# Mutations at the interface of a minibinder with HsaB

Target, the reductase subunit HsaB of a bacterial flavin-dependent monooxygenase: MIDIDPFDHDAIRLRKAFGCFPSGVTAVCATVDGEPVGMAASSFTSVSVTPPLVSVCVQDTSETWPRLRTRTRLGLSVLAEGHDETCLSLSNKTGDRFAKVEWDQSVQGSIFVHGASLWLDCSLHAELPAGDHAIVVLEVHGLRADPDTPPLVFHGSRFRRLAAL

Starting minibinder, 91 residues: GYKLDLSGVKYDEDSPHPFIDLLTLPQLRDLRRGVRRALRELRRIEREMERAGESGSPDMKYVRKKIAVAELDLAFAEHAIEEKEAEERRQ

In silico complex, binder last:
């Protein structure tokens, strides 16, 4: 019998419980004022095929997102095995997020991380408030997929490697 | 009136730190130090705004949100440090 305990509002316990859901890591990046700007998120979800929509969640106090949302285009990169340092660099709260990141810029200002398994060239479609975050919905205008590239997987507070069955 | 200036707060709270347990112990200690510095500055700004009569303003609401997020990040960092220190003692 599965017994569900009432939630006790312990934020540390909740964060660890969310880690039971295996996720990818997506970099969301663009050039702003001539400099690379971006962040890493584990909340990427496909949303719609027609129109082609994806989503990520951003903290409502983010200082990065207000800069990114001003751009016509945003580059999304689904990170791959070997991007451990790239993920941590893009999550840096106090330093240069791009110091250990290899990237290209499109003519429309999207930034794409080298070696990713999927690249999406997007524009902002909608922002939906959701508690202490917003669900940011992005429309896809272009993509490139390298499906044989092994993804970076986050689960149980660790990076994991996928195994063949 | 009062003009809010957050330029001295060098801390971006764009998400809870989901990858915090991947940080090394030195990196966690650096994070904790940075969050503590940010909290000191945010709390100083909050007191300035209280003295300026801004306690009910939208700007004060925003500052208090940033304090709450920074306090949460500090709790995450301190918990992760405790876990890492316990792991090193078992090795």
């Amino acid at each position: 019998m599965i017994d569900i305990d009432p939630f006790d509002h312990d934020a540390i316990r909740l964060r660890k419980a969310f880690g039971c859901f295996p996720s990818g890591v997506t970099a969301v990046c663009a050039t702003v004022d001539g400099e690379p700007v971006g962040m890493a998120a584990s909340s990427f979800t496909s949303v719609s095929v027609t129109p082609p929509l994806v989503s990520v969640c951003v903290q409502d106090t983010s200082e990065t997102w207000p800069r990114l949302r001003t751009r016509t285009r945003l580059g999304l990169s689904v990170l791959a095995e070997g991007h451990d340092e790239t993920c941590l660099s893009l999550s840096n709260k106090t330093g240069d997020r791009f110091a250990k990141v290899e990237w290209d810029q499109s003519v429309q200002g999207s930034i794409f991380v080298h070696g990713a398994s999927l690249w999406l060239d997007c524009s902002l479609h909608a922002e939906l408030p959701a508690g202490d975050h917003a669900i940011v919905v992005l429309e896809v205008h272009g993509l490139r997929a390298d499906p044989d590239t092994p993804p970076l997987v986050f689960h149980g507070s660790r990076f994991r490697r996928l195994a063949a069955l | 009136g009062y003009k809010l200036d957050l330029s001295g707060v060098k801390y971006d709270e764009d998400s809870p730190h989901p990858f915090i347990d991947l940080l090394t112990l030195p990196q966690l200690r650096d994070l904790r130090r940075g969050v503590r510095r940010a909290l000191r500055e945010l709390r100083r700004i909050e007191r300035e705004m209280e003295r300026a009569g801004e306690s009910g303003s939208p700007d004060m609401k925003y500052v208090r949100k940033k304090i709450a997020v920074a306090e949460l990040d500090l709790a995450f960092a301190e918990h992760a440090i405790e876990e890492k220190e316990a792991e090193e003692r078992r090795q």

The binder lays a long loop across the target. Binder D12 and D14 meet a polar patch formed by target Q59, S62–T64, K93 and R97, while binder F19 sits among target V25, A40, S42, C87 and F154. The binder's second helix contacts the target's D60–E63 loop and the helix carrying I12, R15 and K16.

All complexes described here are computer models, and all binding outcomes are predictions rather than measurements. Each variant is built on, and compared with, the best design so far, called the parent.

## D12N and S15P

The binder bearing D12N and S15P is predicted to stick to the target about as well as the parent. In the loop, N12 gives up the aspartate's hydrogen bonds to the target backbone, keeps one to target T64 and adds one to R97. Position 15 only grazes the target as either residue. Neither mutation is kept.

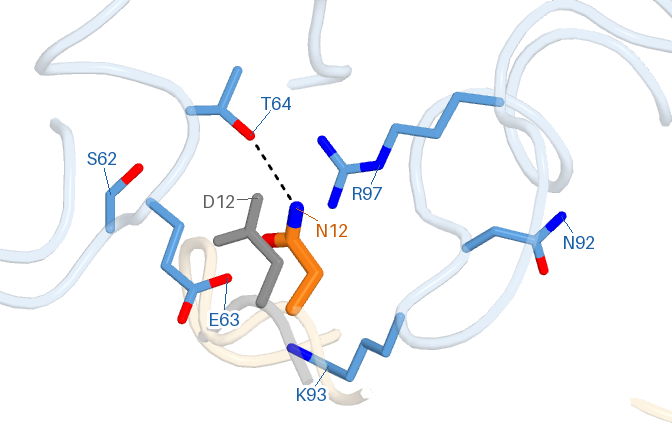
D12N near target E63, T64, K93 and R97, with the old side chain gray, the new one orange and target residues blue. Here and below, any dashes link polar atoms that lie close in one sampled model; some don't hold up in repeat predictions, and the text doesn't count them.

## P16S and K65R

Variant P16S/K65R is predicted to be affinity-enhancing. Binder P16 simply rests against target H133, whereas serine hydrogen-bonds to it through both backbone and side chain, which proline cannot do. On the second helix, R65 preserves the lysine's salt bridge with target D60. The new hydrogen bonds may explain the gain, but neither mutation is tested alone. This variant becomes the parent.

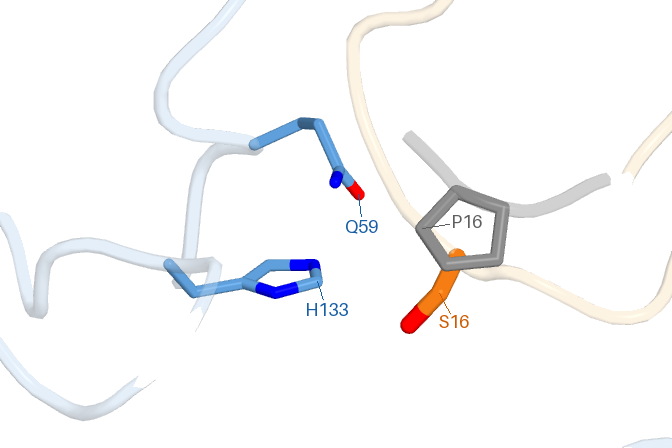
P16S with target Q59 and H133.

## E13T and H17N

In the model, the E13T/H17N variant looks like neither a better nor a worse binder than the parent. Loop residue 13 trades a salt bridge with target K93 for hydrogen bonds to T61 and S62, while residue 17 loses its packing on target S42. Gains and losses may cancel, and the parent stands.

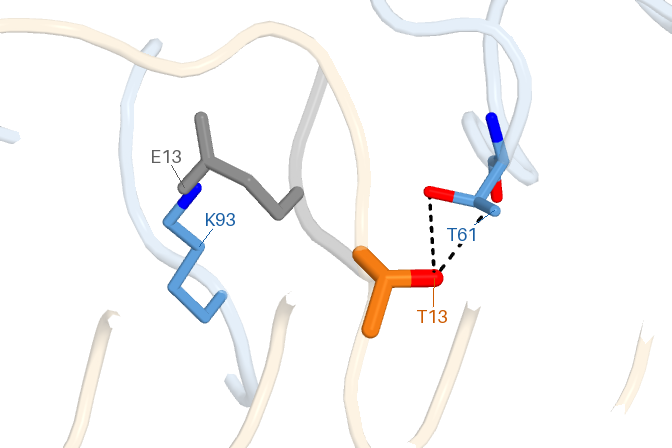
E13T with target T61 and K93.

## E13M

The binder bearing E13M is expected to hold the target about as well as the parent. Methionine cannot form the salt bridge with target K93 and lies against T61 instead. Binder D14 takes over the pairing with K93, which may cushion the loss. The mutation is set aside.

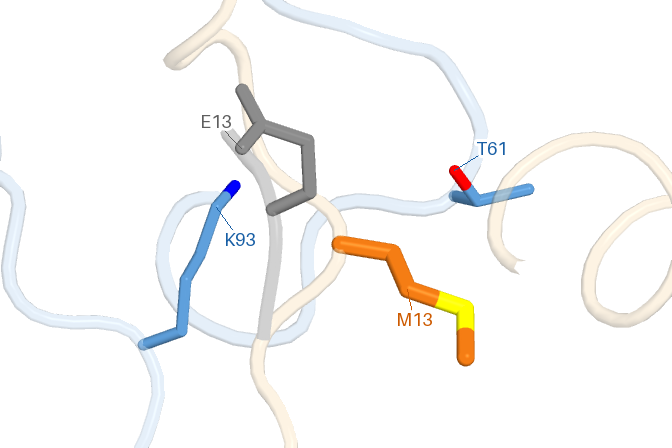
E13M with target T61 and K93.

## L23F

Variant L23F is computed to be affinity-lowering. Both side chains at this loop position pack against target L88, but with phenylalanine present, binder F19 loses contact with target S91 and binder K66 loses a hydrogen bond to T61. The larger ring may disturb the surrounding fit without finding a new partner. L23 is retained.

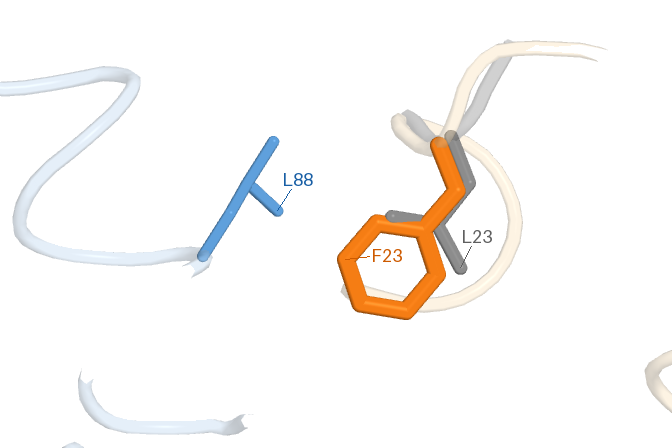
L23F beside target L88.

## L22P

The L22P variant looks like a better binder than the parent in the prediction. Leucine touches target L88, F154, R158 and F159, whereas proline touches only F159, which binder F19 now also reaches. Because residue 22 itself loses contacts, the gain may come from proline restricting the loop to a favorable shape. L22P is carried forward.

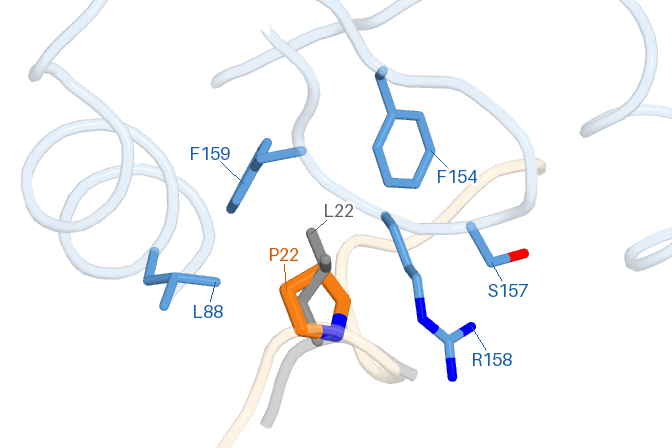
L22P with target L88, F154, R158 and F159.

## H17D and P18E

The binder bearing H17D and P18E is predicted to stick about as well as the parent. Residue 17 loses its packing on target F18 and F154, while residue 18 moves from target R15 to F154. Neither new carboxylate forms a salt bridge, and the pair is not adopted.

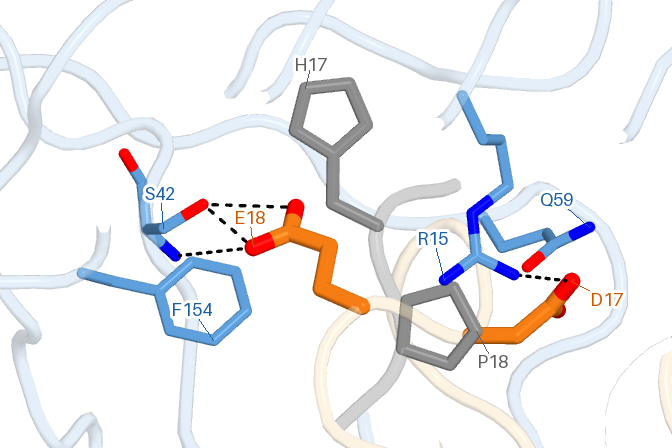
H17D and P18E with target R15, S42 and F154, the old binder overlaid on the new pose.

## E13N

Variant E13N is modelled as affinity-preserving. Asparagine replaces the salt bridge to target K93 with a hydrogen bond, and binder D73 picks up a salt bridge to that lysine. A charge at position 13 again appears dispensable. The parent is unchanged.

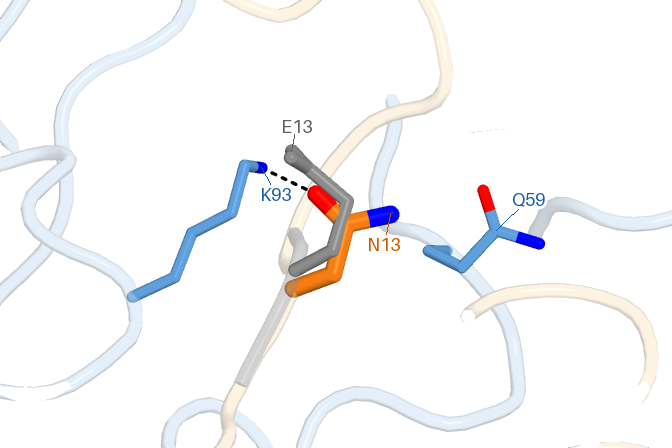
E13N with target Q59 and K93.

## D21E and K66M

The D21E/K66M variant looks no better and no worse than the parent in predicted binding. In the loop, E21 keeps the salt bridge with target K16 and adds a hydrogen bond to S157. On the second helix, M66 still packs against target T61 but cannot pair with E63. These effects may offset each other, and neither mutation is kept.

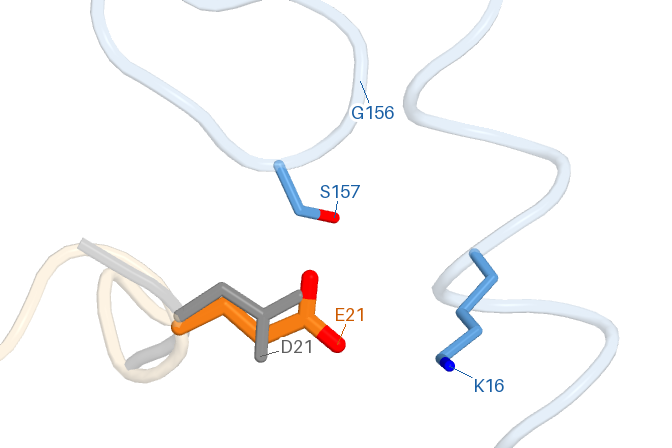
D21E with target K16 and S157.

## D12E

The binder bearing D12E is expected to grip the target about as well as the parent. Glutamate preserves the hydrogen bonds to target E63, T64 and K93. It also forms a salt bridge with R97 but lies near the like charge of E63, a plausibly even trade. D12 stays.

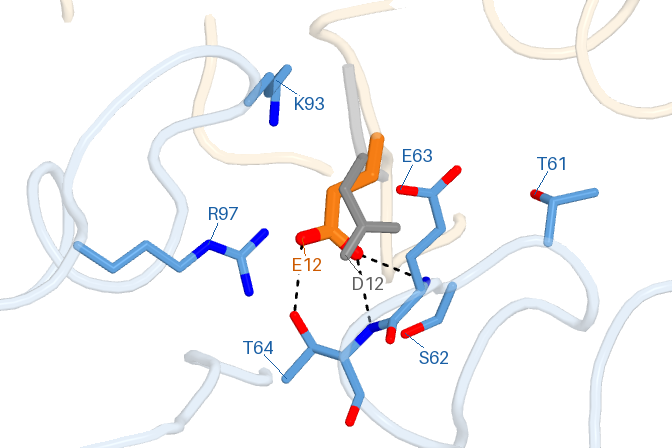
D12E with target E63, T64, K93 and R97.

## V69H

Variant V69H is predicted to be affinity-preserving. On the second helix, valine touches only target Q59, whereas histidine hydrogen-bonds to Q59 and D60 and also reaches T61 and D132. The contacts do not explain why this brings no gain. The mutation is not carried forward.

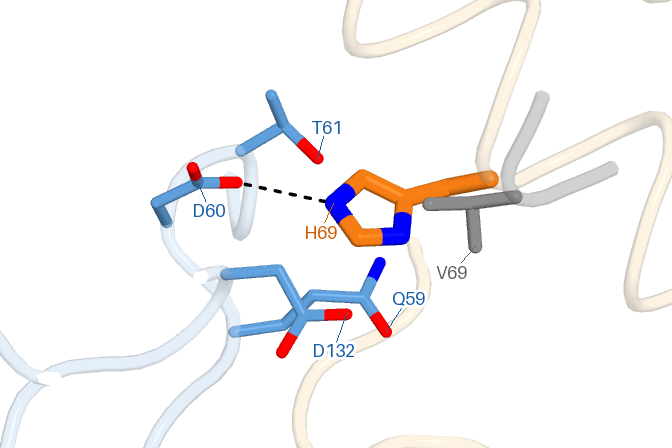
V69H with target Q59, D60, T61 and D132.

## D14H

In the model, the D14H variant looks like a worse binder than the parent. Histidine keeps the contacts with target M39 and Q59 and adds a hydrogen bond to A40, but loses the aspartate's hydrogen bond to S62 and salt bridge with R97. Although binder D12 now pairs with R97, this loop position seems to need its own small carboxylate. D14 is retained.

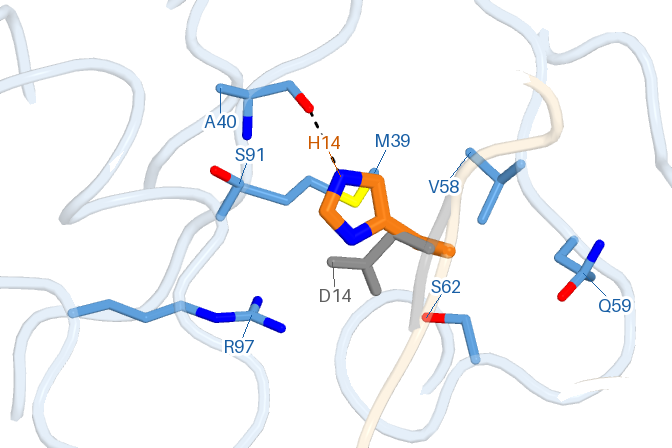
D14H with target M39, A40, Q59, S62 and R97.

## E13N, P18E and V69A

The binder bearing E13N, P18E and V69A is predicted to stick to the target better than the parent. E18 leaves the proline's contact with target R15 to pack on A41 and S42, hydrogen-bonding to the backbone and side chain of S42. N13 stays against target K93, and the smaller A69 touches T61 instead of Q59.

The bonds to S42 are a plausible source of the gain. However, P18E with H17D gave no predicted improvement, nor did E13N alone, and V69A is never isolated, so the credit belongs to the combination. All three mutations enter the parent.

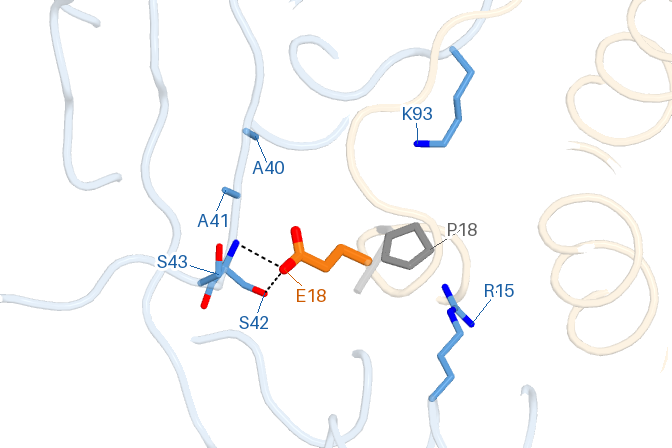
P18E with target R15, A41 and S42.

## K10S, A75P and H79G

Variant K10S/A75P/H79G is computed to be strongly affinity-lowering. In the loop, S10 gains a hydrogen bond to the backbone of target T94. On the second helix, P75 packs on target I12, but G79 loses the histidine's contacts with I12 and K16. Proline and glycine both tend to destabilize helices, which may add to the damage, though no single mutation can be blamed. The parent stands.

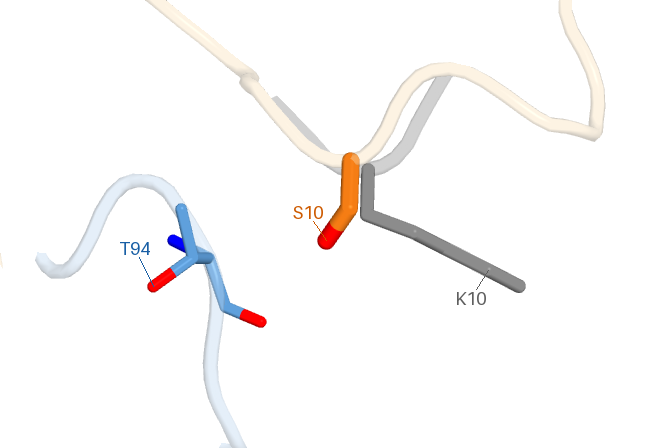
K10S beside target T94.

## N13D

The N13D variant looks like a worse binder than the parent in the prediction. Residue 13 leaves target K93 for Q59 and T61, while binder S15 loses its hydrogen bond to target H133 and binder H17 its contact with target F18. Charge alone is an unlikely cause, since glutamate and asparagine were earlier interchangeable here. The rearranged loop contacts may matter more. N13 is retained.

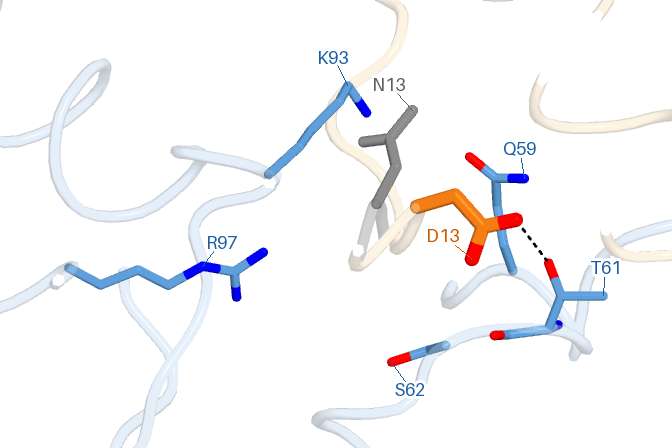
N13D with target Q59, T61 and K93.

## K10Q, L23F and Y62N

The binder bearing K10Q, L23F and Y62N is predicted to stick far less well than the parent. Q10 packs on target E63, F23 touches L88 and S91, and N62 on the second helix loses the tyrosine's faint contact with the target's D60–E63 loop. The whole binder shifts, and its D12 loses hydrogen bonds to the backbone of target E63 and T64. L23F was unfavorable alone and may contribute, but the three effects cannot be separated. None is kept.

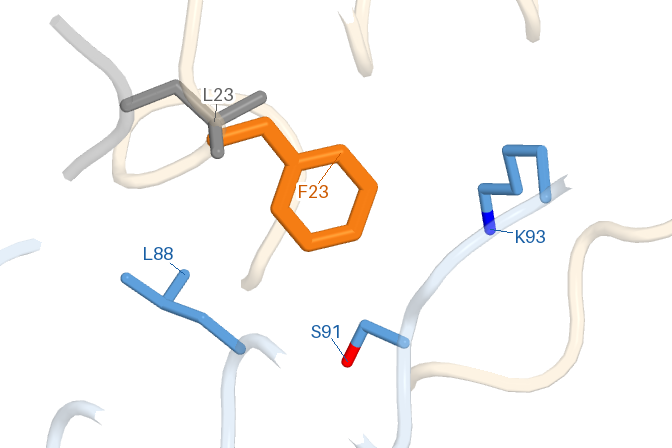
L23F with target L88, S91 and K93.

## Final design

The best design carries E13N, P16S, P18E, L22P, K65R and V69A. It is predicted to bind far better than the starting design, with a confidently modelled interface.

Final sequence: GYKLDLSGVKYDNDSSHEFIDPLTLPQLRDLRRGVRRALRELRRIEREMERAGESGSPDMKYVRRKIAAAELDLAFAEHAIEEKEAEERRQ

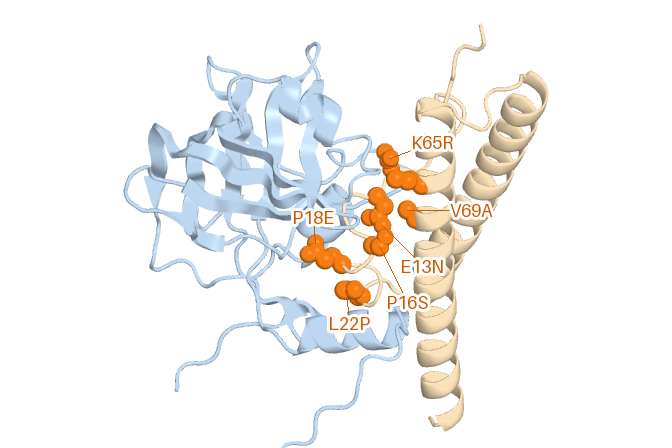
The final complex, with the target pale blue, the binder pale orange and side chains that differ from the start shown as orange spheres.

## What this target wants

The predictions favor a binder loop with polar anchors beside a hydrophobic one. Binder D14 pairs with target R97 and hydrogen-bonds to S62, while position 12 needs a hydrogen-bonding side chain for T64 and accepts aspartate or glutamate. Binder F19, never mutated, supplies an aromatic ring to the pocket lined by target V25, A40, C87, F154 and F159. Proline is favored at binder position 22 and leucine at 23. Serine at 16 and glutamate at 18 belong to favorable combinations, the latter bonding to target S42.

On the binder's second helix, the favored design keeps basic residues at 65 and 66 opposite target D60 and E63, with F76 and H79 against target I12 and E83 paired with target K16.

The predictions argue against histidine at binder position 14, phenylalanine at 23 and, in the final loop, aspartate at the otherwise tolerant position 13. Proline and glycine within the second helix are also suspect. Extra contacts alone, as with V69H, do not ensure stronger predicted binding.